Biochemist: The target is an archaeal protein containing a peptidase A2 domain, and the binder is a nanobody.

The target sequence, possibly just one domain: MARIRLYNPCDHSKLLDMELLVDTGSTYTWVRREKLEMLGIKPVDRRRFRTIEGEVIEREIGEAIVEYLGKRAITIVVFAEKKDHEVLGLHALVDLGLEVDPVTKLLREAEAIPAL

The starting nanobody: EVQLVESGGGVVQPGGSLRLSCAASGFTFRVWDMSWVRQAPGKGPEWVSSISPFGGITLYADSVKGRFTISRDNSKNTLYLQMNSLRPEDTALYYCARDDIIDIHSPGQGTFEHSSQGTLVTVSS

Folding the sequences together gives this model.
């Protein structure tokens, strides 16, 4: 679990502290719709996702500023429904400049990586 | 509505370089994973490379690793592919694609439902 702060990118006074399960096996960050709506975050598009079971589902997506360990980044958030799990996904970790240490399994700052 | 327009193809000698561009419109480009796909004459489509919305994750097919670089400029709604050390087997029609269905647990394994015309790359002496 990671304790993070989410911000509305258009109004940084709207923020929410929360805990999310860190799941590097998940592409995107999933947050309950109610929390995103409370922050005033508006969907900007709809995307289709294939679940582990092979089902194709459709969810709204938007943008949030995530803050963790003194770092901030804009990241994609998926508007999760009740049956969805809330997770901090791989894209958010990379957007924050973080990685999972392969030995300790703890989050750490990523070293500078040359653009390829 | 959704439009993807490729450019930058041409004829180049083996070992040469080309930079492909893809202009996107009709959707919120900055929040979509994007890919390059190629199709050689007489062959099926082959995935080449993918990039995450903000560029933090890039993936490449083994056949192009170390030679090709995917990038994007979200302020210009444009996707790029820098191709270096080109080989005759890179000859193909190259097109960009939006990842229309994302596997939650498998980045770069998208389904591409929007067609485009592509840009032809010919690597020949």
């Amino acid at each position: 679990m990671a304790r993070i702060r989410l911000y509305n990118p258009c109004d940084h006074s709207k923020l929410l502290d929360m805990e999310l399960l860190v799941d590097t096996g998940s592409t995107y960050t999933w947050v309950r719709r109610e929390k995103l709506e409370m922050l005033g975050i508006k969907p900007v598009d709809r995307r289709r996702f294939r679940t582990i079971e092979g089902e194709v589902i459709e969810r709204e997506i938007g943008e949030a500023i995530v803050e963790y360990l003194g770092k901030r980044a804009i990241t994609i958030v998926v508007f999760a429904e009740k049956k969805d799990h809330e997770v901090l996904g791989l894209h958010a970790l990379v957007d924050l400049g973080l990685e999972v240490d392969p030995v300790t399994k703890l989050l750490r700052e990523a070293e500078a990586i040359p653009a390829l | 509505e959704v439009q993807l327009v490729e450019s930058g193809g041409g004829v180049v000698q083996p070992g040469g370089s080309l930079r492909l561009s893809c202009a996107a419109s009709g959707f919120t480009f900055r929040v979509w994973d994007m890919s390059w796909v190629r199709q050689a004459p007489g062959k099926g489509p082959e995935w080449v490379s993918s990039i995450s919305p903000f560029g933090g994750i890039t993936l490449y097919a083994d056949s192009v690793k170390g030679r090709f670089t995917i990038s994007r400029d979200n302020s210009k709604n444009t996707l790029y592919l820098q191709m270096n050390s080109l080989r005759p087997e890179d000859t193909a029609l190259y097109y960009c694609a939006r990842d229309d269905i994302i596997d939650i647990h498998s980045p770069g394994q998208g389904t591409f439902e929007h067609s485009s015309q592509g840009t032809l790359v010919t690597v020949s002496s």

What is the site like?

Structural biologist: All structures and binding effects here are computed predictions, with no experimental measurement behind them. The site includes a target strand bearing Arg47, Arg48, Phe49 and Arg50, a loop around Thr27, a nonpolar patch at Ile74 and Ile76, and a helix carrying Leu90, His91 and Val94. Numbering is sequential along each chain, not by an antibody scheme.

Biochemist: What happens with binder Ser52 to Arg and Ile101 to Val?

Structural biologist: Ser52 rests against target His91, and Ile101 against target Arg48, Phe49, Arg50 and Val56. The variant scores below the starting design. Arg52 gains a hydrogen bond to target His91 and a salt bridge to Asp95, but Val101 falls short of target Val56, and binder Ile104 loses a backbone bond to target Thr27. Those losses may outweigh the gains.

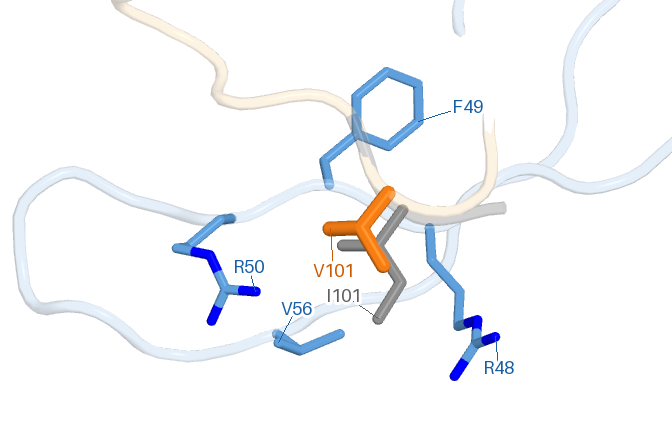
Binder Ile101 to Val, old side chain gray and new orange, with target Arg48, Phe49, Arg50 and Val56 in blue. Each close-up shows one of several predicted models, with close polar atoms joined by dashes; the description keeps to bonds found in a majority of the models.

Biochemist: And binder Arg30 to Gln with Trp32 to Leu?

Structural biologist: Arg30 forms a salt bridge with target Glu63, while Trp32 lies against target Asp45 and Arg47, hydrogen-bonding to the aspartate. The pair is expected to reduce affinity. Gln30 makes only a hydrogen bond to Glu63, Leu32 retains only Arg47, and binder Asp33 loses its salt bridge to that arginine. Weaker charge pairing is a plausible cause.

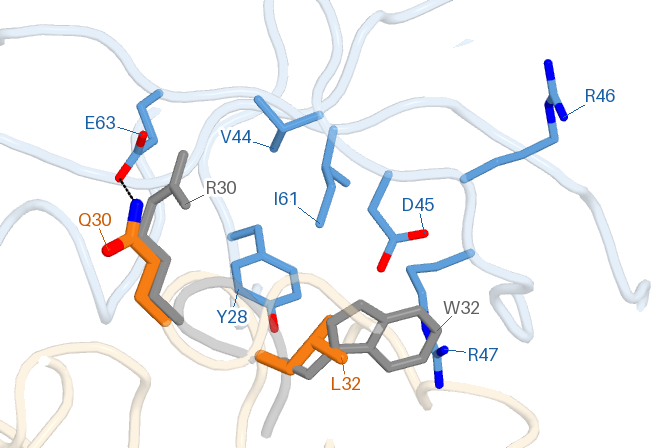
Binder Arg30 to Gln and Trp32 to Leu, with target Asp45, Arg47 and Glu63.

Biochemist: What about binder Asp33 to Tyr and Ile57 to Tyr?

Structural biologist: Asp33 bonds to target Tyr28 and Arg47, and Ile57 sits on target Leu90, His91 and Val94. This scores far below the start. No reliable placement of the binder emerges, so the new contacts are unknown. Lost charge or added bulk could be responsible.

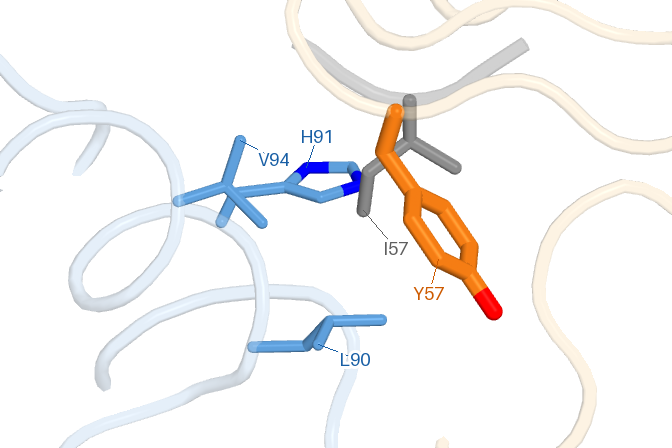
Binder Ile57 to Tyr, with target Leu90, His91 and Val94.

Biochemist: And Asp33 to Lys with Ile57 to Trp?

Structural biologist: The same original contacts are at stake, and predicted affinity falls sharply. Trp57 still covers the target helix, but Lys33 only grazes target Tyr28, and several hydrogen bonds involving backbone disappear elsewhere. A positive charge probably suits target Arg47 poorly, though neither edit is isolated.

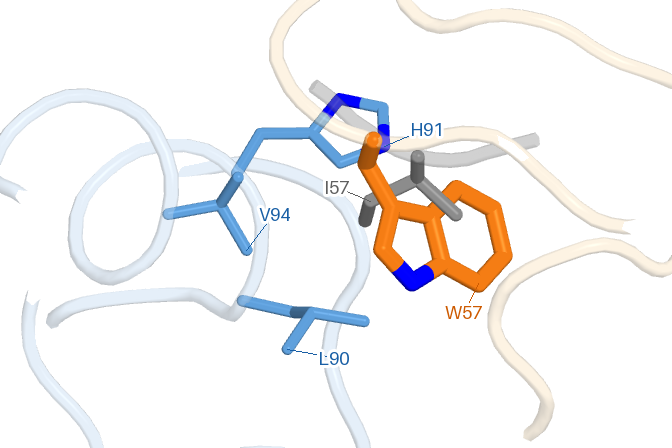
Binder Ile57 to Trp, with target Leu90, His91 and Val94.

Biochemist: What does binder Ile102 to His do alone?

Structural biologist: Ile102 touches target Arg47 and Phe49, and pairs its backbone with those of Arg48 and Arg50. The variant scores level with the start, which stays in place. His102 keeps that pairing and Phe49, touches target Tyr28 and hydrogen-bonds to Thr27. The preserved backbone pairing may explain the tolerance.

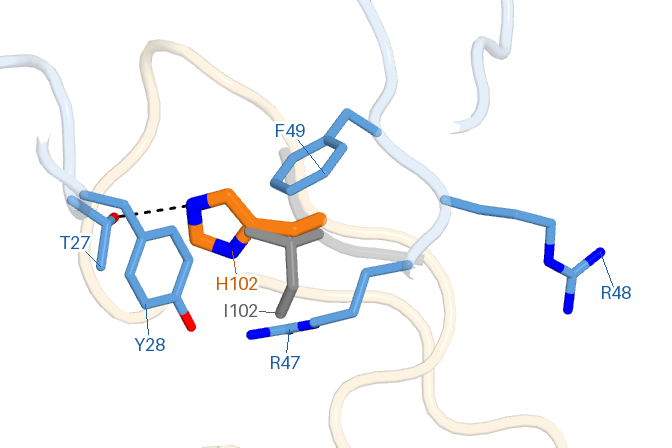
Binder Ile102 to His, with target Thr27, Tyr28, Arg47 and Phe49.

Biochemist: How about binder Trp32 to Tyr and Ile104 to Leu?

Structural biologist: Trp32 holds target Asp45 and Arg47. Ile104 nestles against target Trp30, Phe49, Arg50 and Thr51, with backbone bonds to Thr27 and Arg50. Expected affinity is about unchanged, so neither edit is kept. The binder shifts, Tyr32 lacks the Asp45 contact and Leu104 the Thr27 bonds. A new hydrogen bond from binder Thr111 to target Arg50 may partly compensate.

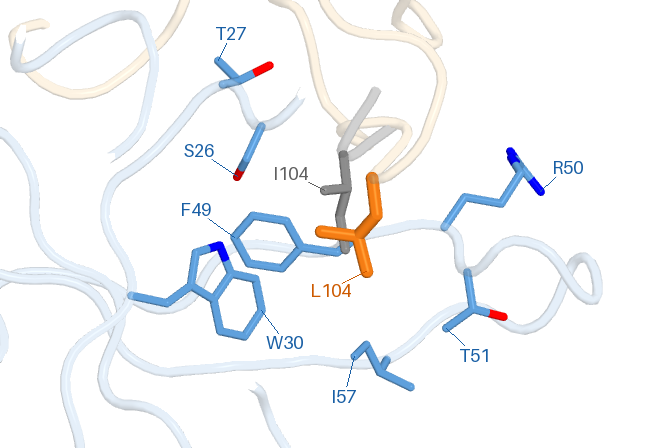
Binder Ile104 to Leu, with target Thr27, Trp30, Phe49 and Arg50.

Biochemist: And binder Phe54 to Ile?

Structural biologist: Phe54 lies across target Ile74, Thr75 and Ile76. This variant scores above the start and becomes the best design so far. Ile54 touches target Ile74 and Asp95, and binder Thr28 gains contact with target Asp45. A smaller, branched side chain may fit better between strand and helix.

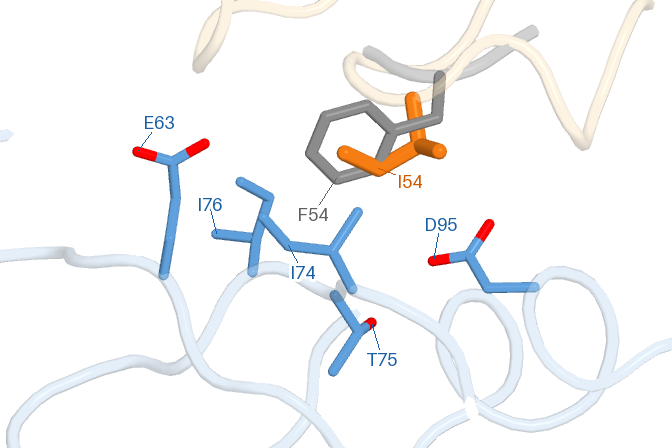
Binder Phe54 to Ile, with target Ile74, Thr75, Ile76 and Asp95.

Biochemist: With Ile54 carried forward, what about binder Glu113 to Arg?

Structural biologist: Glu113 makes a salt bridge with target Arg48. The edit is expected to reduce affinity. Arg113 puts a positive charge beside that arginine, probably turning attraction into repulsion.

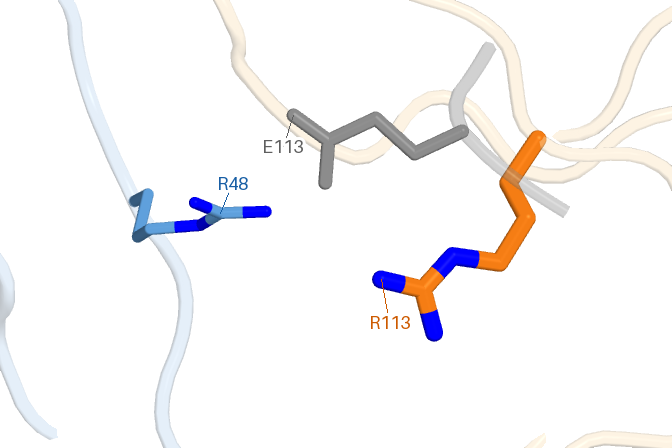
Binder Glu113 to Arg near target Arg48, with the old binder laid onto the new pose.

Biochemist: What of binder Arg30 to Gly with Ile102 to Phe?

Structural biologist: Arg30 pairs with target Glu63. Ile102 now touches target Tyr28, Arg47 and Phe49, alongside its backbone pairing. The variant scores far below the best design so far. Gly30 merely brushes target Ile76, and Phe102 touches only target Thr27. Losing the salt bridge and strand pairing together likely explains the drop.

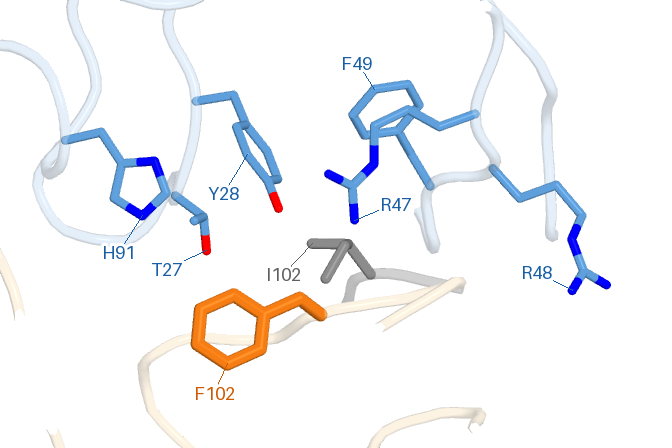
Binder Ile102 to Phe, with target Thr27, Tyr28, Arg47 and Phe49.

Biochemist: And binder Ile57 to Thr with Ser106 to Arg?

Structural biologist: Ile57 covers target Leu90, His91 and Val94, while Ser106 has no consistent partner. Together the edits are expected to enhance affinity, and both carry forward. Thr57 touches and hydrogen-bonds to His91, while Arg106 also lacks a consistent partner. The new bond may help, but the credit cannot be divided.

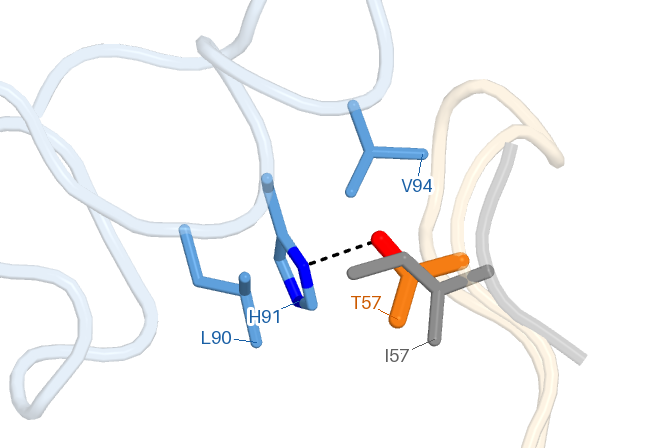
Binder Ile57 to Thr, with target Leu90, His91 and Val94.

Biochemist: What about binder Phe112 to Tyr?

Structural biologist: Phe112 has no stable target contact in this design. The variant scores about even with the best design so far and is set aside. Tyr112 finds no partner either, so its hydroxyl presumably adds little.

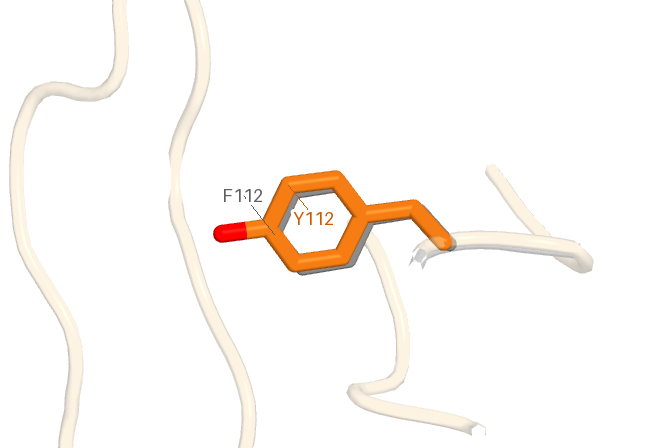
Binder Phe112 to Tyr, with no target residue close enough to draw.

Biochemist: How does binder Ile101 to Val fare with Asp103 to Asn?

Structural biologist: Ile101 contacts target Arg48 through Arg50 and Val56, and the Asp103 backbone bonds to target Thr27. Predicted affinity holds about steady, and neither edit is kept. Those contacts all survive, and Asn103 adds a hydrogen bond to target Arg50. Valine seems tolerable here, hinting that binder Arg52 contributed to the earlier decline.

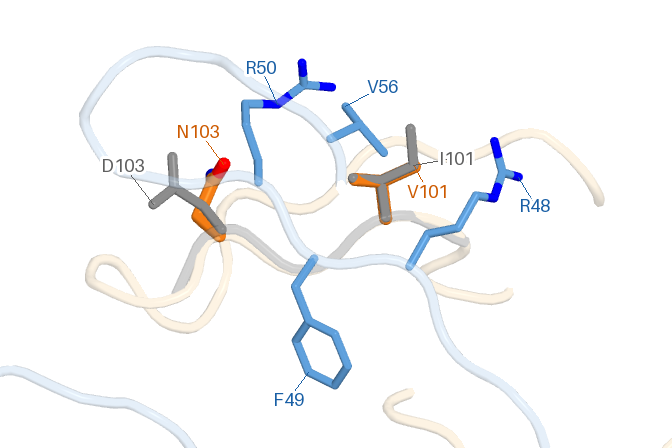
Binder Ile101 to Val and Asp103 to Asn, with target Arg48, Phe49, Arg50 and Val56.

Biochemist: And binder Trp32 to Gln by itself?

Structural biologist: Trp32 still lies against target Asp45 and Arg47. This edit is expected to reduce affinity greatly. Gln32 hydrogen-bonds to both, yet packing against Asp45 goes, as does the salt bridge from binder Asp33 to Arg47. The Tyr32 variant loses those too without a net penalty, so the missing aromatic ring may matter more.

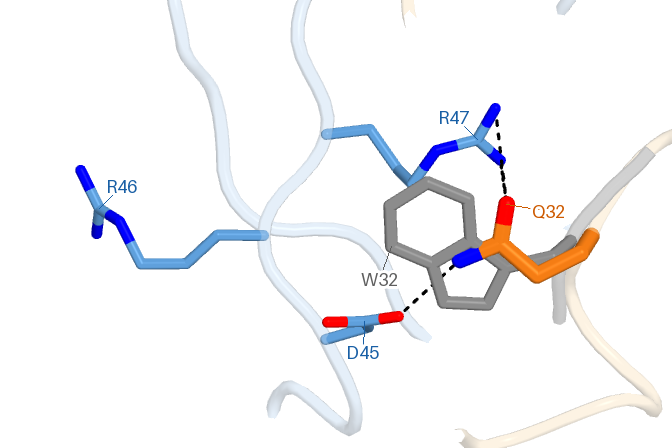
Binder Trp32 to Gln, with target Asp45, Arg46 and Arg47.

Biochemist: What about binder Ser52 to Leu and Asp99 to Ser?

Structural biologist: Ser52 touches target His91, and the Asp99 backbone bonds to target Arg47. The pair scores far below the best design so far. Ser99 keeps that bond and Leu52 adds target Val94, but binder Val31 loses its bond to Arg47 and binder Pro53 leaves target Tyr28. Both variants enlarging position 52 fall behind, suggesting crowding, though each carries another edit.

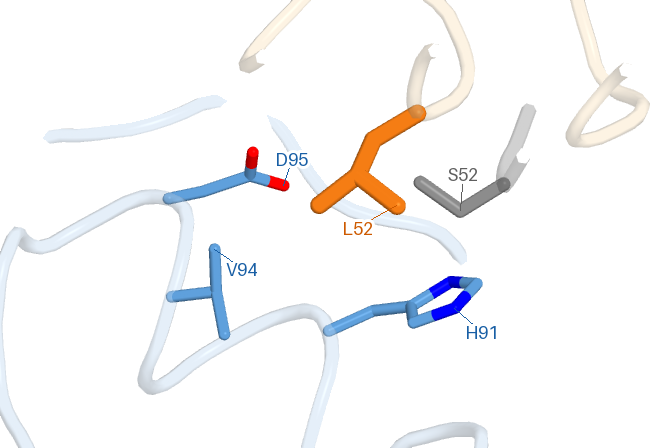
Binder Ser52 to Leu, with target His91, Val94 and Asp95.

Biochemist: And binder Thr57 to Leu with Ile104 to Gln?

Structural biologist: Thr57 bonds to target His91, and Ile104 lies against target Trp30 and Phe49 through Thr51. The variant scores above the best design so far and replaces it. The binder shifts, and Leu57 spans target Leu90, His91 and Val94. Gln104 keeps the backbone bonds to target Thr27 and Arg50, settles along Ser26 through Tyr28, and hydrogen-bonds to Trp30 and the Tyr28 backbone. Its amide may satisfy polar groups that isoleucine cannot, although either edit could drive the gain.

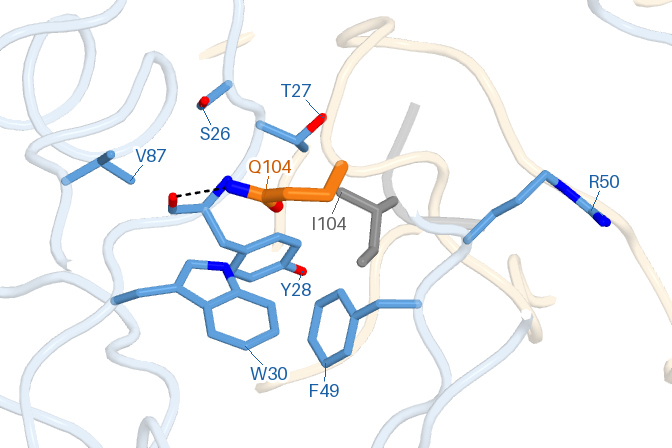
Binder Ile104 to Gln, with target Ser26, Thr27, Tyr28 and Trp30.

Biochemist: Which design is best overall?

Structural biologist: That one, which scores far above the start with a confidently predicted interface. Its net edits are Phe54 to Ile, Ile57 to Leu, Ile104 to Gln and Ser106 to Arg. In this model, binder Arg106 forms a salt bridge with target Glu111, and binder Phe112 touches target Pro114.

Its sequence: EVQLVESGGGVVQPGGSLRLSCAASGFTFRVWDMSWVRQAPGKGPEWVSSISPIGGLTLYADSVKGRFTISRDNSKNTLYLQMNSLRPEDTALYYCARDDIIDQHRPGQGTFEHSSQGTLVTVSS

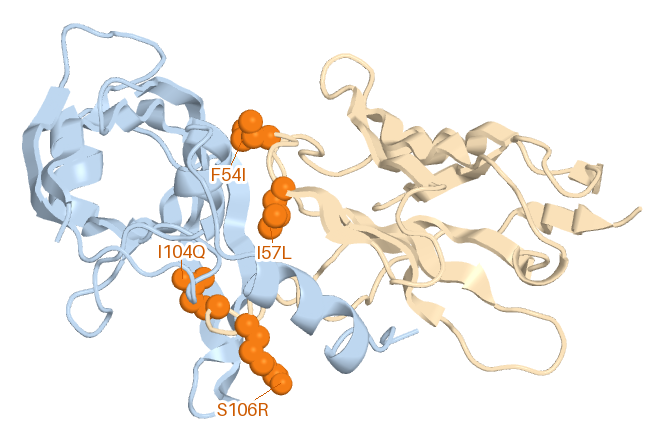
The final complex, target pale blue and binder pale orange, with side chains that differ from the start as orange spheres.

Biochemist: So what does this target want from a binder?

Structural biologist: The predictions favor backbone pairing from binder positions 102 and 104 to the target's arginine-rich strand, supported by complementary charges: binder Arg30, Asp33 and Glu113 facing target Glu63, Arg47 and Arg48, respectively. On the binder, they favor an aromatic ring at 32, isoleucine over phenylalanine at 54, a branched nonpolar residue at 101, and isoleucine or histidine at 102. Leu57 with Gln104 does best, in a design also carrying Arg106.

They disfavor a positive charge at 113 and glutamine at 32. Less certainly, because the edits come in pairs, they argue against removing the native charges at 30, 33 and 99, enlarging Ser52, or placing bulky aromatics at 57 and 102.